# Mutating a minibinder against a bacterial fatty acid regulator

The target was the bacterial fatty acid metabolism regulator protein.

Target sequence: MSPELNRARTQDQKLFRRQQILDAAQAHFKDVGYEAFSMANLAKLSGVAKGTLYLYFTTREEVFLALYGQSLVRWSEAFISGLPAAMHDRDYCQRLHSTAMADEGFVPLIVRLEHIIEHNVSFARLIESKRLFAKRLGHVAEASATVLGLTQTQAQALVKAMGVLLVGVSGADQGPNLQGESVPHDVQEFIDGFASEKLFVTNACFIIRGIRADDGSTA

Starting binder sequence: MNLDGLGRNEALEAIVERLAEIPDEDSIDEMFDEFIKALELEDMDDDIAFKLFFKFLREEGVAEEYAEEKEEYIEQVDDEYEELMRR

This is the structural model for those sequences.
């Protein structure tokens, strides 16, 4: 076996095993959520030995970082796929929110990304992930510039602002489940005011209007 | 390989010998289990136990390519490792 062919076969085996683990991780995360996610159960579900799992993912946050990367790819593709030549601002914002919510892992992972997940991975893994994020968000910005009639610079600013807004409004969705409790009317009204879809779309539209007004030359 | 019945230092030496000879993924997995048993780490958080194991590999100069990939994580357990191996 030539060294080149042997290296290619070994790399293919590693990629297959890594994806085998990540497929099981996606299912495990969907089943038990963030807090109950267990590396021991992941090893069992993926059919690999626990020591092998840790060779591929040294911390459970490395698994979460990879899962978030997969969620970001799926979201960006779902958002871009079938976009019309032009969109009204509100339709764009509704599409962005609905595609983000359709992926069961995207919001739970993004709200924890910077303050938990990224603190528990190596610098190399962090840089690798940030490059992926920049690439996929770049594709979204290009599509956004086209459908909203924005410059590339405006669209890049928009996509960044939408990410920040999405995280901010989604915090209420991560709170305790109050279903089945007797919640006083005034408290329920306060809670309802943070309904994430309405709050997102309203403020996202404000952001687009602000970006259109601020092209850097008029200021 | 079964290391039951060995004293702690004998088990650790056997781990080093095995990984000096065969440092593949299956051997590393088997020797991690023996490391846990030899040092009585069954109740330890697995993430921490794996960092200690990679530190051990680094210090013993076996399976160095795996330990090298884990340098940042190994550094997090320097104090714990020193205390563990002093016993």
């Amino acid at each position: 076996m030539s060294p080149e062919l042997n290296r290619a076969r070994t790399q293919d085996q590693k990629l297959f095993r890594r994806q085998q683990i990540l497929d099981a991780a996606q299912a495990h995360f969907k089943d038990v959520g963030y807090e109950a996610f267990s590396m021991a159960n992941l090893a069992k579900l993926s059919g690999v030995a626990k020591g092998t799992l840790y060779l591929y993912f040294t911390t459970r946050e490395e698994v979460f970082l990879a899962l978030y990367g997969q969620s970001l790819v799926r979201w960006s593709e779902a958002f871009i796929s079938g976009l019309p030549a032009a969109m009204h601002d509100r339709d764009y914002c509704q599409r962005l929110h609905s595609t983000a919510m359709a992926d069961e892992g995207f919001v739970p992972l993004i709200v924890r990304l910077e303050h938990i997940i990224e603190h528990n991975v190596s610098f190399a893994r962090l840089i690798e992930s940030k490059r992926l994020f920049a690439k996929r968000l770049g594709h979204v910005a290009e599509a956004s510039a086209t459908v909203l009639g924005l410059t590339q610079t405006q669209a890049q600013a928009l996509v960044k602002a939408m990410g920040v807004l999405l995280v901010g409004v989604s915090g209420a969705d991560q709170g305790p489940n109050l279903q089945g409790e007797s919640v006083p009317h005034d408290v329920q009204e306060f809670i309802d005011g943070f309904a994430s879809e309405k709050l997102f779309v309203t403020n996202a539209c404000f952001i687009i209007r602000g970006i259109r007004a601020d092209d850097g030359s008029t200021a | 390989m079964n290391l039951d019945g060995l004293g702690r230092n004998e088990a650790l030496e056997a781990i080093v010998e095995r990984l000096a000879e065969i440092p593949d993924e299956d051997s590393i997995d088997e020797m991690f289990d023996e490391f846990i048993k030899a040092l009585e780490l069954e109740d330890m958080d697995d993430d921490i136990a794996f960092k200690l194991f990679f530190k051990f590999l680094r210090e013993e100069g076996v399976a160095e390519e795996y330990a090298e990939e884990k340098e940042e994580y190994i550094e997090q357990v320097d104090d714990e490792y020193e205390e563990l191996m002093r016993r």

Every structure and binding outcome here was predicted by computer, and none was measured in an assay.

## 1. Asp29 to Ser

The first mutant changed Asp29, in the binder's second helix, to Ser. The aspartate lay against target Ala49 and Gly51 and hydrogen-bonded to the Gly51 backbone. Compared with the starting design, the mutation was predicted to enhance affinity greatly.

Serine stayed against Gly51 and bonded to the backbone of target Thr52 instead. Nearby, binder Phe32 reached Gly51, while binder Phe50 left it for target Leu55 and Thr58. A smaller, uncharged residue probably let the helix settle more comfortably. This mutant became the reference, the design on which further mutations were made and judged.

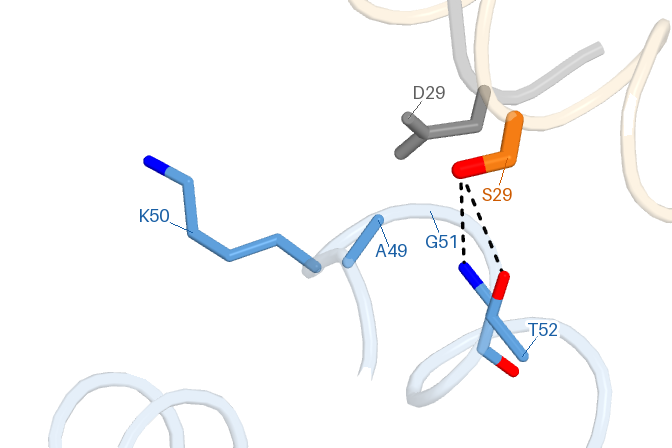
Binder Asp29 (gray) to Ser (orange), with target Ala49, Lys50, Gly51 and Thr52 in blue. In every panel, a dashed line is a polar contact in that particular model; the text goes by what most predictions agree on, which may be fewer bonds.

## 2. Lys70 to Tyr

Lys70, in the binder's fourth helix, touched target Leu55 and hydrogen-bonded to its backbone and to target Thr58. One would expect the Tyr variant to bind much more weakly than the reference.

Tyrosine kept the backbone bond and rested on both residues, but lost the bond to Thr58. A rigid ring may be unable to satisfy both partners as the flexible lysine did.

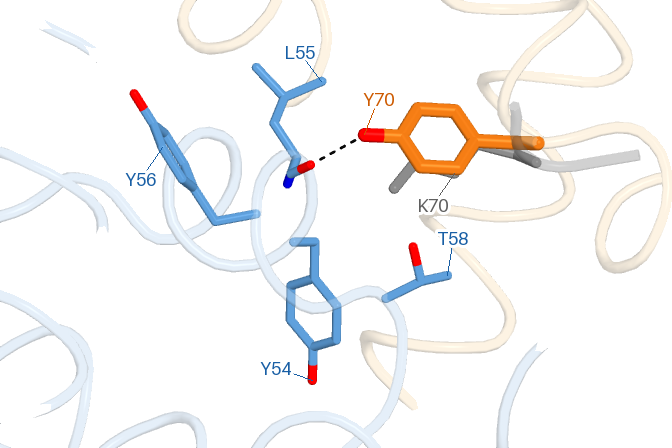
Binder Lys70 to Tyr, beside target Tyr54, Leu55, Tyr56 and Thr58.

## 3. Lys70 to Arg

The same binder lysine, bridging target Leu55 and Thr58, was next changed to Arg. Predicted affinity went down.

Arginine retained the charge and both hydrogen bonds, and binder Asp47 gained contacts. However, binder Phe32 came off target Gly51, and binder Phe50 off Thr58. Making room for the larger side chain may have disturbed that packing, and Lys70 stayed.

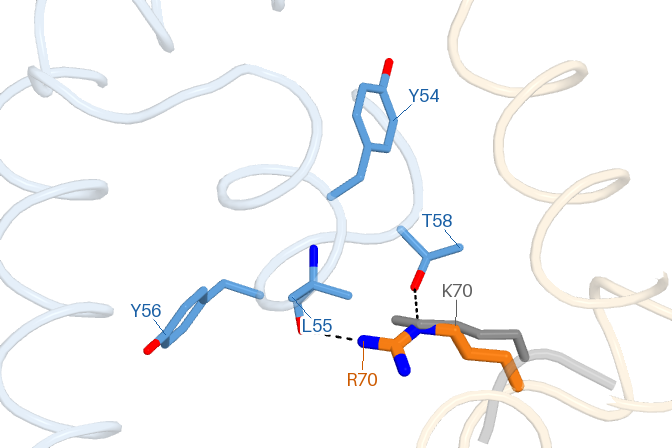
Binder Lys70 to Arg, with target Tyr54, Leu55, Tyr56 and Thr58.

## 4. Tyr73 to Asn

Binder Tyr73, also in the fourth helix, lay across target Thr58, Thr59, Glu62, Val121 and Ser122, hydrogen-bonding to Glu62 and the Ser122 backbone. Changing it to Asn was predicted to reduce affinity sharply relative to the reference.

Asparagine touched only Thr58. It was apparently too short to span this patch or reach either hydrogen-bond partner.

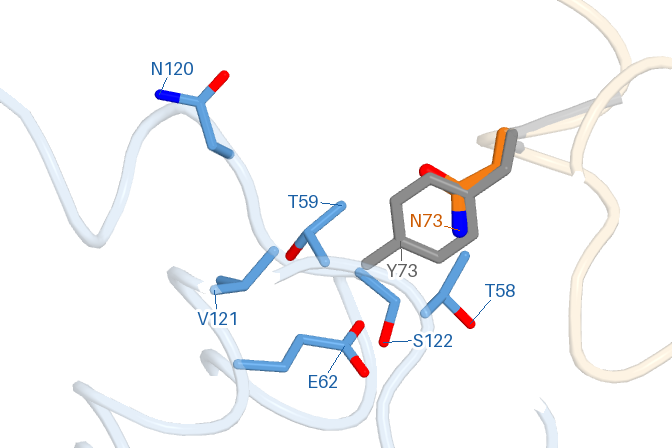
Binder Tyr73 to Asn, facing target Thr58, Thr59, Glu62 and Asn120 through Ser122.

## 5. Tyr73 to Leu

This mutant put Leu in place of the same binder tyrosine, with its broad packing and its bonds to target Glu62 and Ser122. One would expect it to bind more weakly than the reference.

Leucine covered much of the patch and also touched target Asn120, but made neither hydrogen bond. Its milder penalty compared with asparagine suggested that both bulk and polar bonding mattered here. Tyr73 was retained.

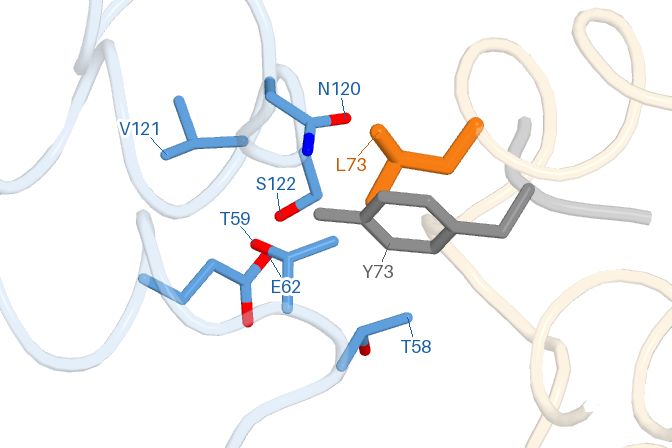
Binder Tyr73 to Leu, with target Thr58, Thr59, Glu62 and Asn120 through Ser122.

## 6. Asp47 to Lys

Asp47, in the binder's third helix, rested against target Tyr54, and changing it to Lys reversed its charge. Predicted affinity stayed about the same.

Lysine also rested on Tyr54 and found no new partner, so charge alone seemed to matter little here. The reference was unchanged.

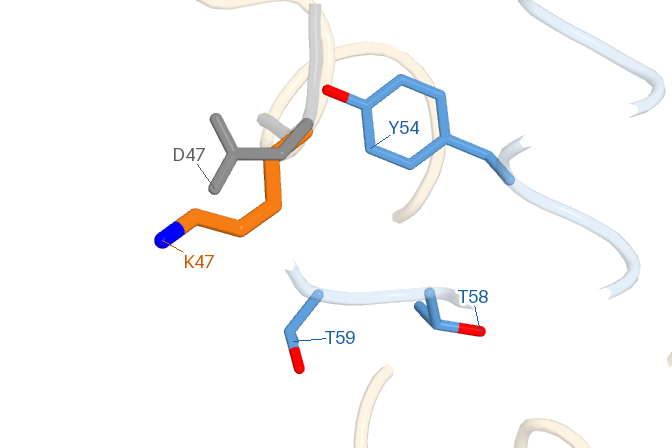
Binder Asp47 to Lys, near target Tyr54, Thr58 and Thr59.

## 7. Phe32 to Leu and Glu72 to Ser

Phe32, in the binder's second helix, touched target Gly51. Glu72, in its fourth, lay against target Ser122 and bonded to the backbone of target Phe123. Changing them to Leu and Ser, respectively, was predicted to leave affinity far below that of the reference.

Both smaller residues only grazed their former partners, and binder Phe50 lost contact with target Leu55 and Thr58. Lost reach was a likely cause, though the cost could not be assigned to either mutation alone.

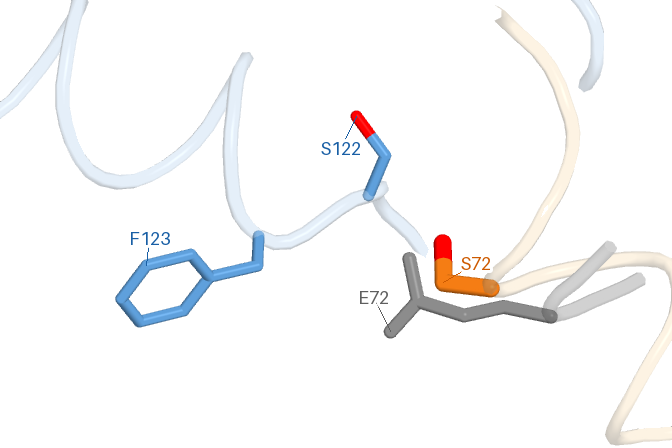
Binder Glu72 to Ser, beside target Ser122 and Phe123.

## 8. Phe54 to Met

Phe54, in the binder's third helix, leaned on target Leu55. One would expect the Met variant to bind more tightly than the reference.

Methionine hardly reached Leu55, while binder Phe32 gained a contact with target Lys50. The contacts offered no clear explanation, although removing a rigid ring may have eased nearby packing. Met54 joined Ser29 in the reference.

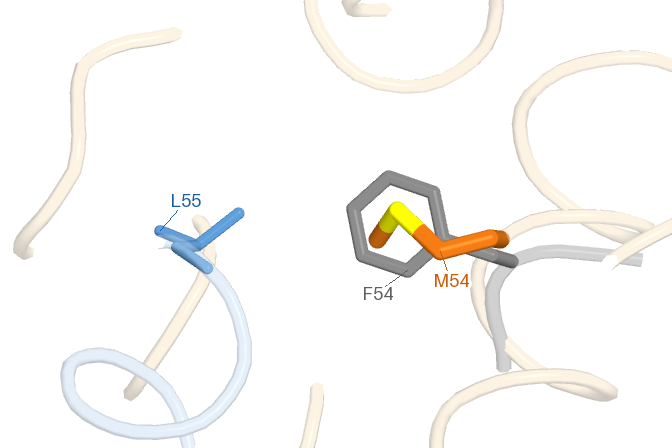
Binder Phe54 to Met, next to target Leu55.

## 9. Lys70 to Gly

Changing binder Lys70 to Gly removed the side chain that bonded to target Leu55 and Thr58. Predicted affinity fell steeply.

Glycine made no lasting contact with the target, and small gains at binder Asp47 and Met54 evidently did not compensate. Glycine also tends to destabilize helices, which may have added to the cost.

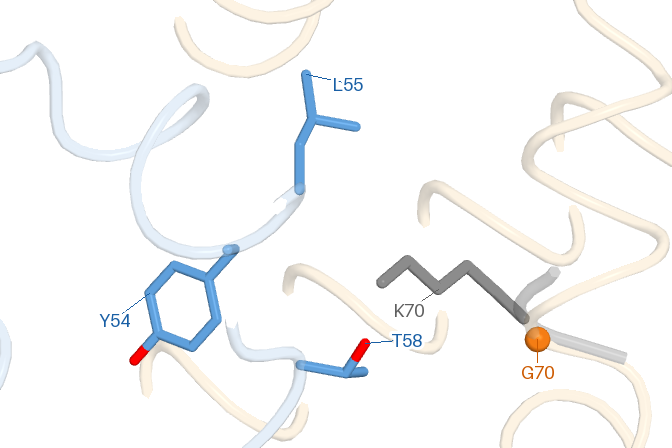
Binder Lys70 to Gly, opposite target Tyr54, Leu55 and Thr58.

## 10. Asp33 to Tyr and Lys70 to His

Asp33, in the binder's second helix, only brushed target Lys50, whereas binder Lys70 held target Leu55 and Thr58. Together, Tyr33 and His70 were predicted to reduce affinity greatly compared with the reference.

Tyrosine found no stable partner. Histidine kept the bond to Thr58 but lost the one to the Leu55 backbone. That fitted a need for both bonds, although the mutation at position 33 could also have contributed.

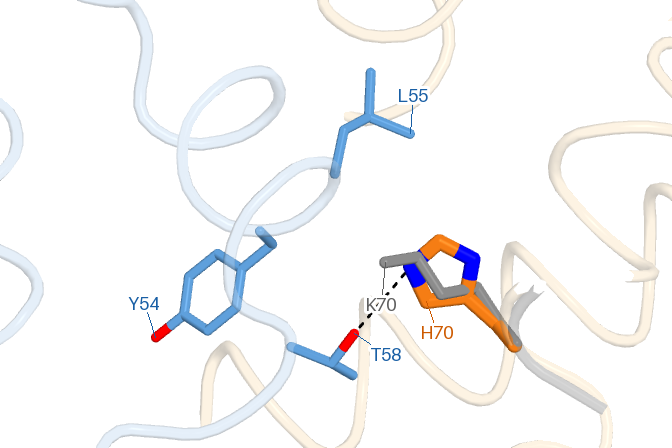
Binder Lys70 to His, with target Tyr54, Leu55 and Thr58.

## 11. Asp47 to Gln and Lys70 to Tyr

Here binder Asp47, which touched target Tyr54, became Gln, and binder Lys70, bonded to target Leu55 and Thr58, became Tyr. One would expect this variant to bind more weakly than the reference.

Tyrosine again missed the Thr58 bond. Glutamine kept the Tyr54 contact, reached target Thr59 and bonded to the backbone of target Arg60. This may have softened the penalty seen in mutant 2, but the reference had since gained Met54, so the comparison was imperfect. Neither mutation was kept.

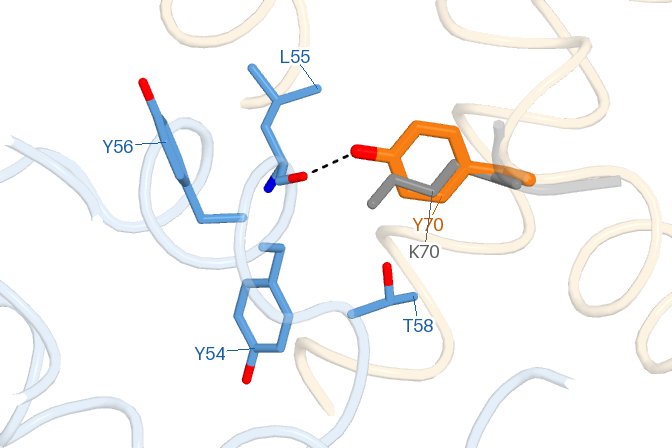
Binder Lys70 to Tyr in the double mutant, near target Tyr54, Leu55, Tyr56 and Thr58.

## 12. Phe50 to Gln and Tyr66 to Ile

Phe50, in the binder's third helix, sat against target Tyr54, Leu55 and Thr58, and Tyr66, in its fourth, also met Leu55. Replacing them with Gln and Ile, respectively, was predicted to cut affinity severely relative to the reference.

Glutamine touched Tyr54 and bonded to its backbone but left the other two residues, while isoleucine scarcely reached Leu55. The pair probably removed too much nonpolar cover from that leucine for a new hydrogen bond to repay.

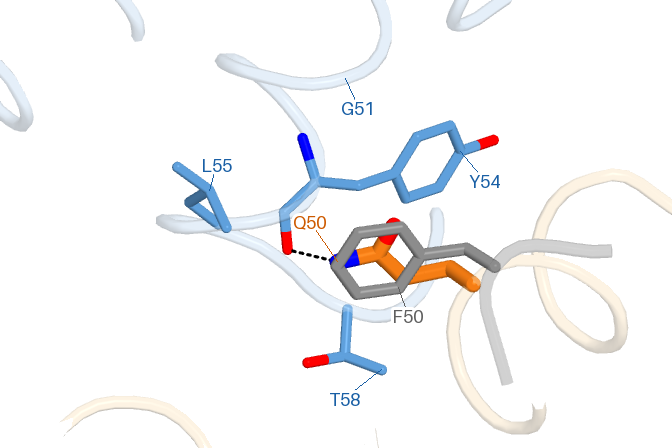
Binder Phe50 to Gln, among target Gly51, Tyr54, Leu55 and Thr58.

## 13. Phe50 to His

This time binder Phe50 alone was changed, swapping the ring against target Tyr54, Leu55 and Thr58 for His. Predicted affinity dropped a long way.

The mutant could not be placed reliably on the target, so its contacts were uncertain. A smaller, more polar ring plausibly suited this patch poorly, and Phe50 stayed.

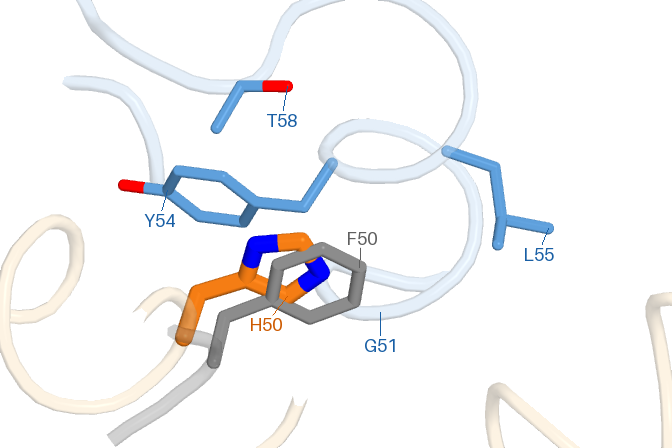
Binder Phe50 to His, with target Gly51, Tyr54, Leu55 and Thr58.

## 14. Ser29 to Ala and Asp47 to Glu

Binder Ser29 touched target Gly51 and bonded to the backbone of target Thr52, while binder Asp47 touched only target Tyr54. One would expect the variant with Ala29 and Glu47 to bind more tightly than the reference.

Alanine fitted against Gly51 and Thr52 without a hydrogen bond. Glutamate kept Tyr54, reached target Thr59, and bonded to the target's Arg60 backbone and Asn120, despite approaching the like charge of target Glu61. Snug packing, longer reach or both could have helped. Both mutations entered the reference.

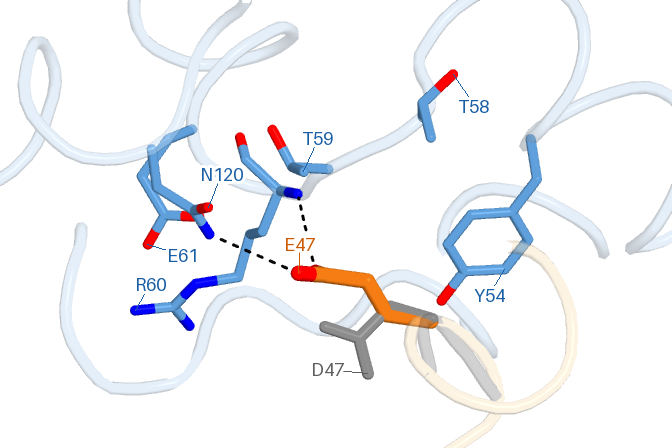
Binder Asp47 to Glu, with target Tyr54, Thr59, Arg60, Glu61 and Asn120.

## 15. Ala29 to Asn

Binder Ala29, lying against target Gly51 and Thr52, was changed to Asn. Compared with the reference, this was predicted to reduce affinity.

Asparagine added a contact with target Ala49 and hydrogen bonds to Thr52, so lost contacts did not explain the result. Like the similarly sized aspartate, it may have been too bulky so near the target backbone.

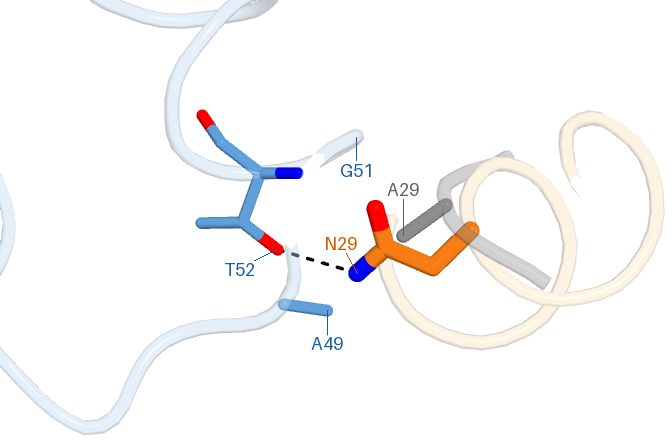
Binder Ala29 to Asn, beside target Ala49, Gly51 and Thr52.

## 16. Ile28 to Leu

Ile28, in the binder's second helix, touched target Leu55. One would expect the Leu variant to bind about as tightly as the reference.

Leucine made the same contact, suggesting that either nonpolar shape served. The reference kept Ile28.

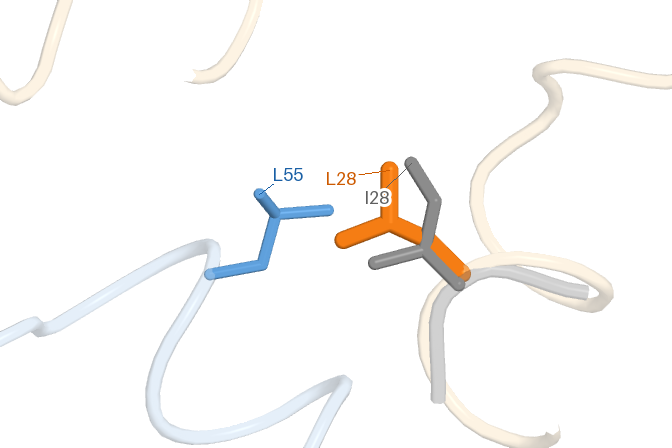
Binder Ile28 to Leu, next to target Leu55.

## What the target wants from a binder

The best design combined Asp29 to Ala, Asp47 to Glu and Phe54 to Met. It was predicted to bind far more tightly than the starting design, with a confidently modelled interface.

Final binder sequence: MNLDGLGRNEALEAIVERLAEIPDEDSIAEMFDEFIKALELEDMDDEIAFKLFMKFLREEGVAEEYAEEKEEYIEQVDDEYEELMRR

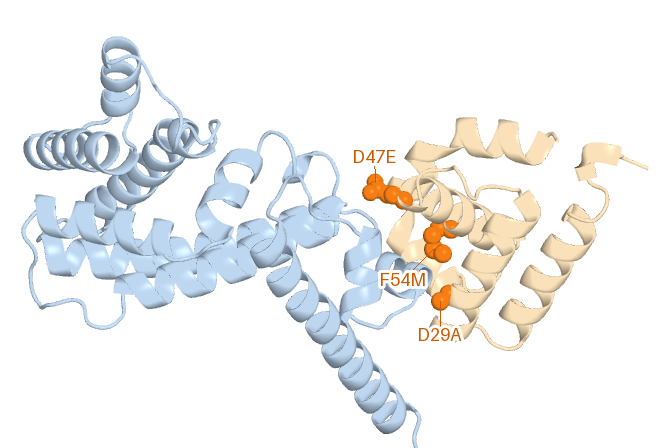
The final complex, with the target in pale blue, the binder in pale orange and the side chains changed from the start as orange spheres.

The predictions favored nonpolar cover around target Leu55, supplied by binder Ile28, Phe50 and Tyr66. Leu served about equally at binder position 28, and Met was preferred to Phe at 54. Binder position 29, facing target Gly51 and Thr52, did best with a small residue such as Ala or Ser.

Among polar contacts, the predictions favored binder Lys70 for bridging the target's Leu55 backbone and Thr58, and binder Tyr73 for reaching target Glu62 and Ser122. Binder position 47 tolerated either charge, and Glu reached extra partners there, though its benefit was never isolated. In the final model, binder Glu25 and Asp26 formed salt bridges with target Arg17, as did binder Asp46 with target Lys50, but none was mutated.

The predictions argued against Asp or Asn at binder position 29, polar replacements for Phe50, shorter residues at 73, shrinking Phe32 and Glu72 together, and every substitute tried for Lys70, even arginine.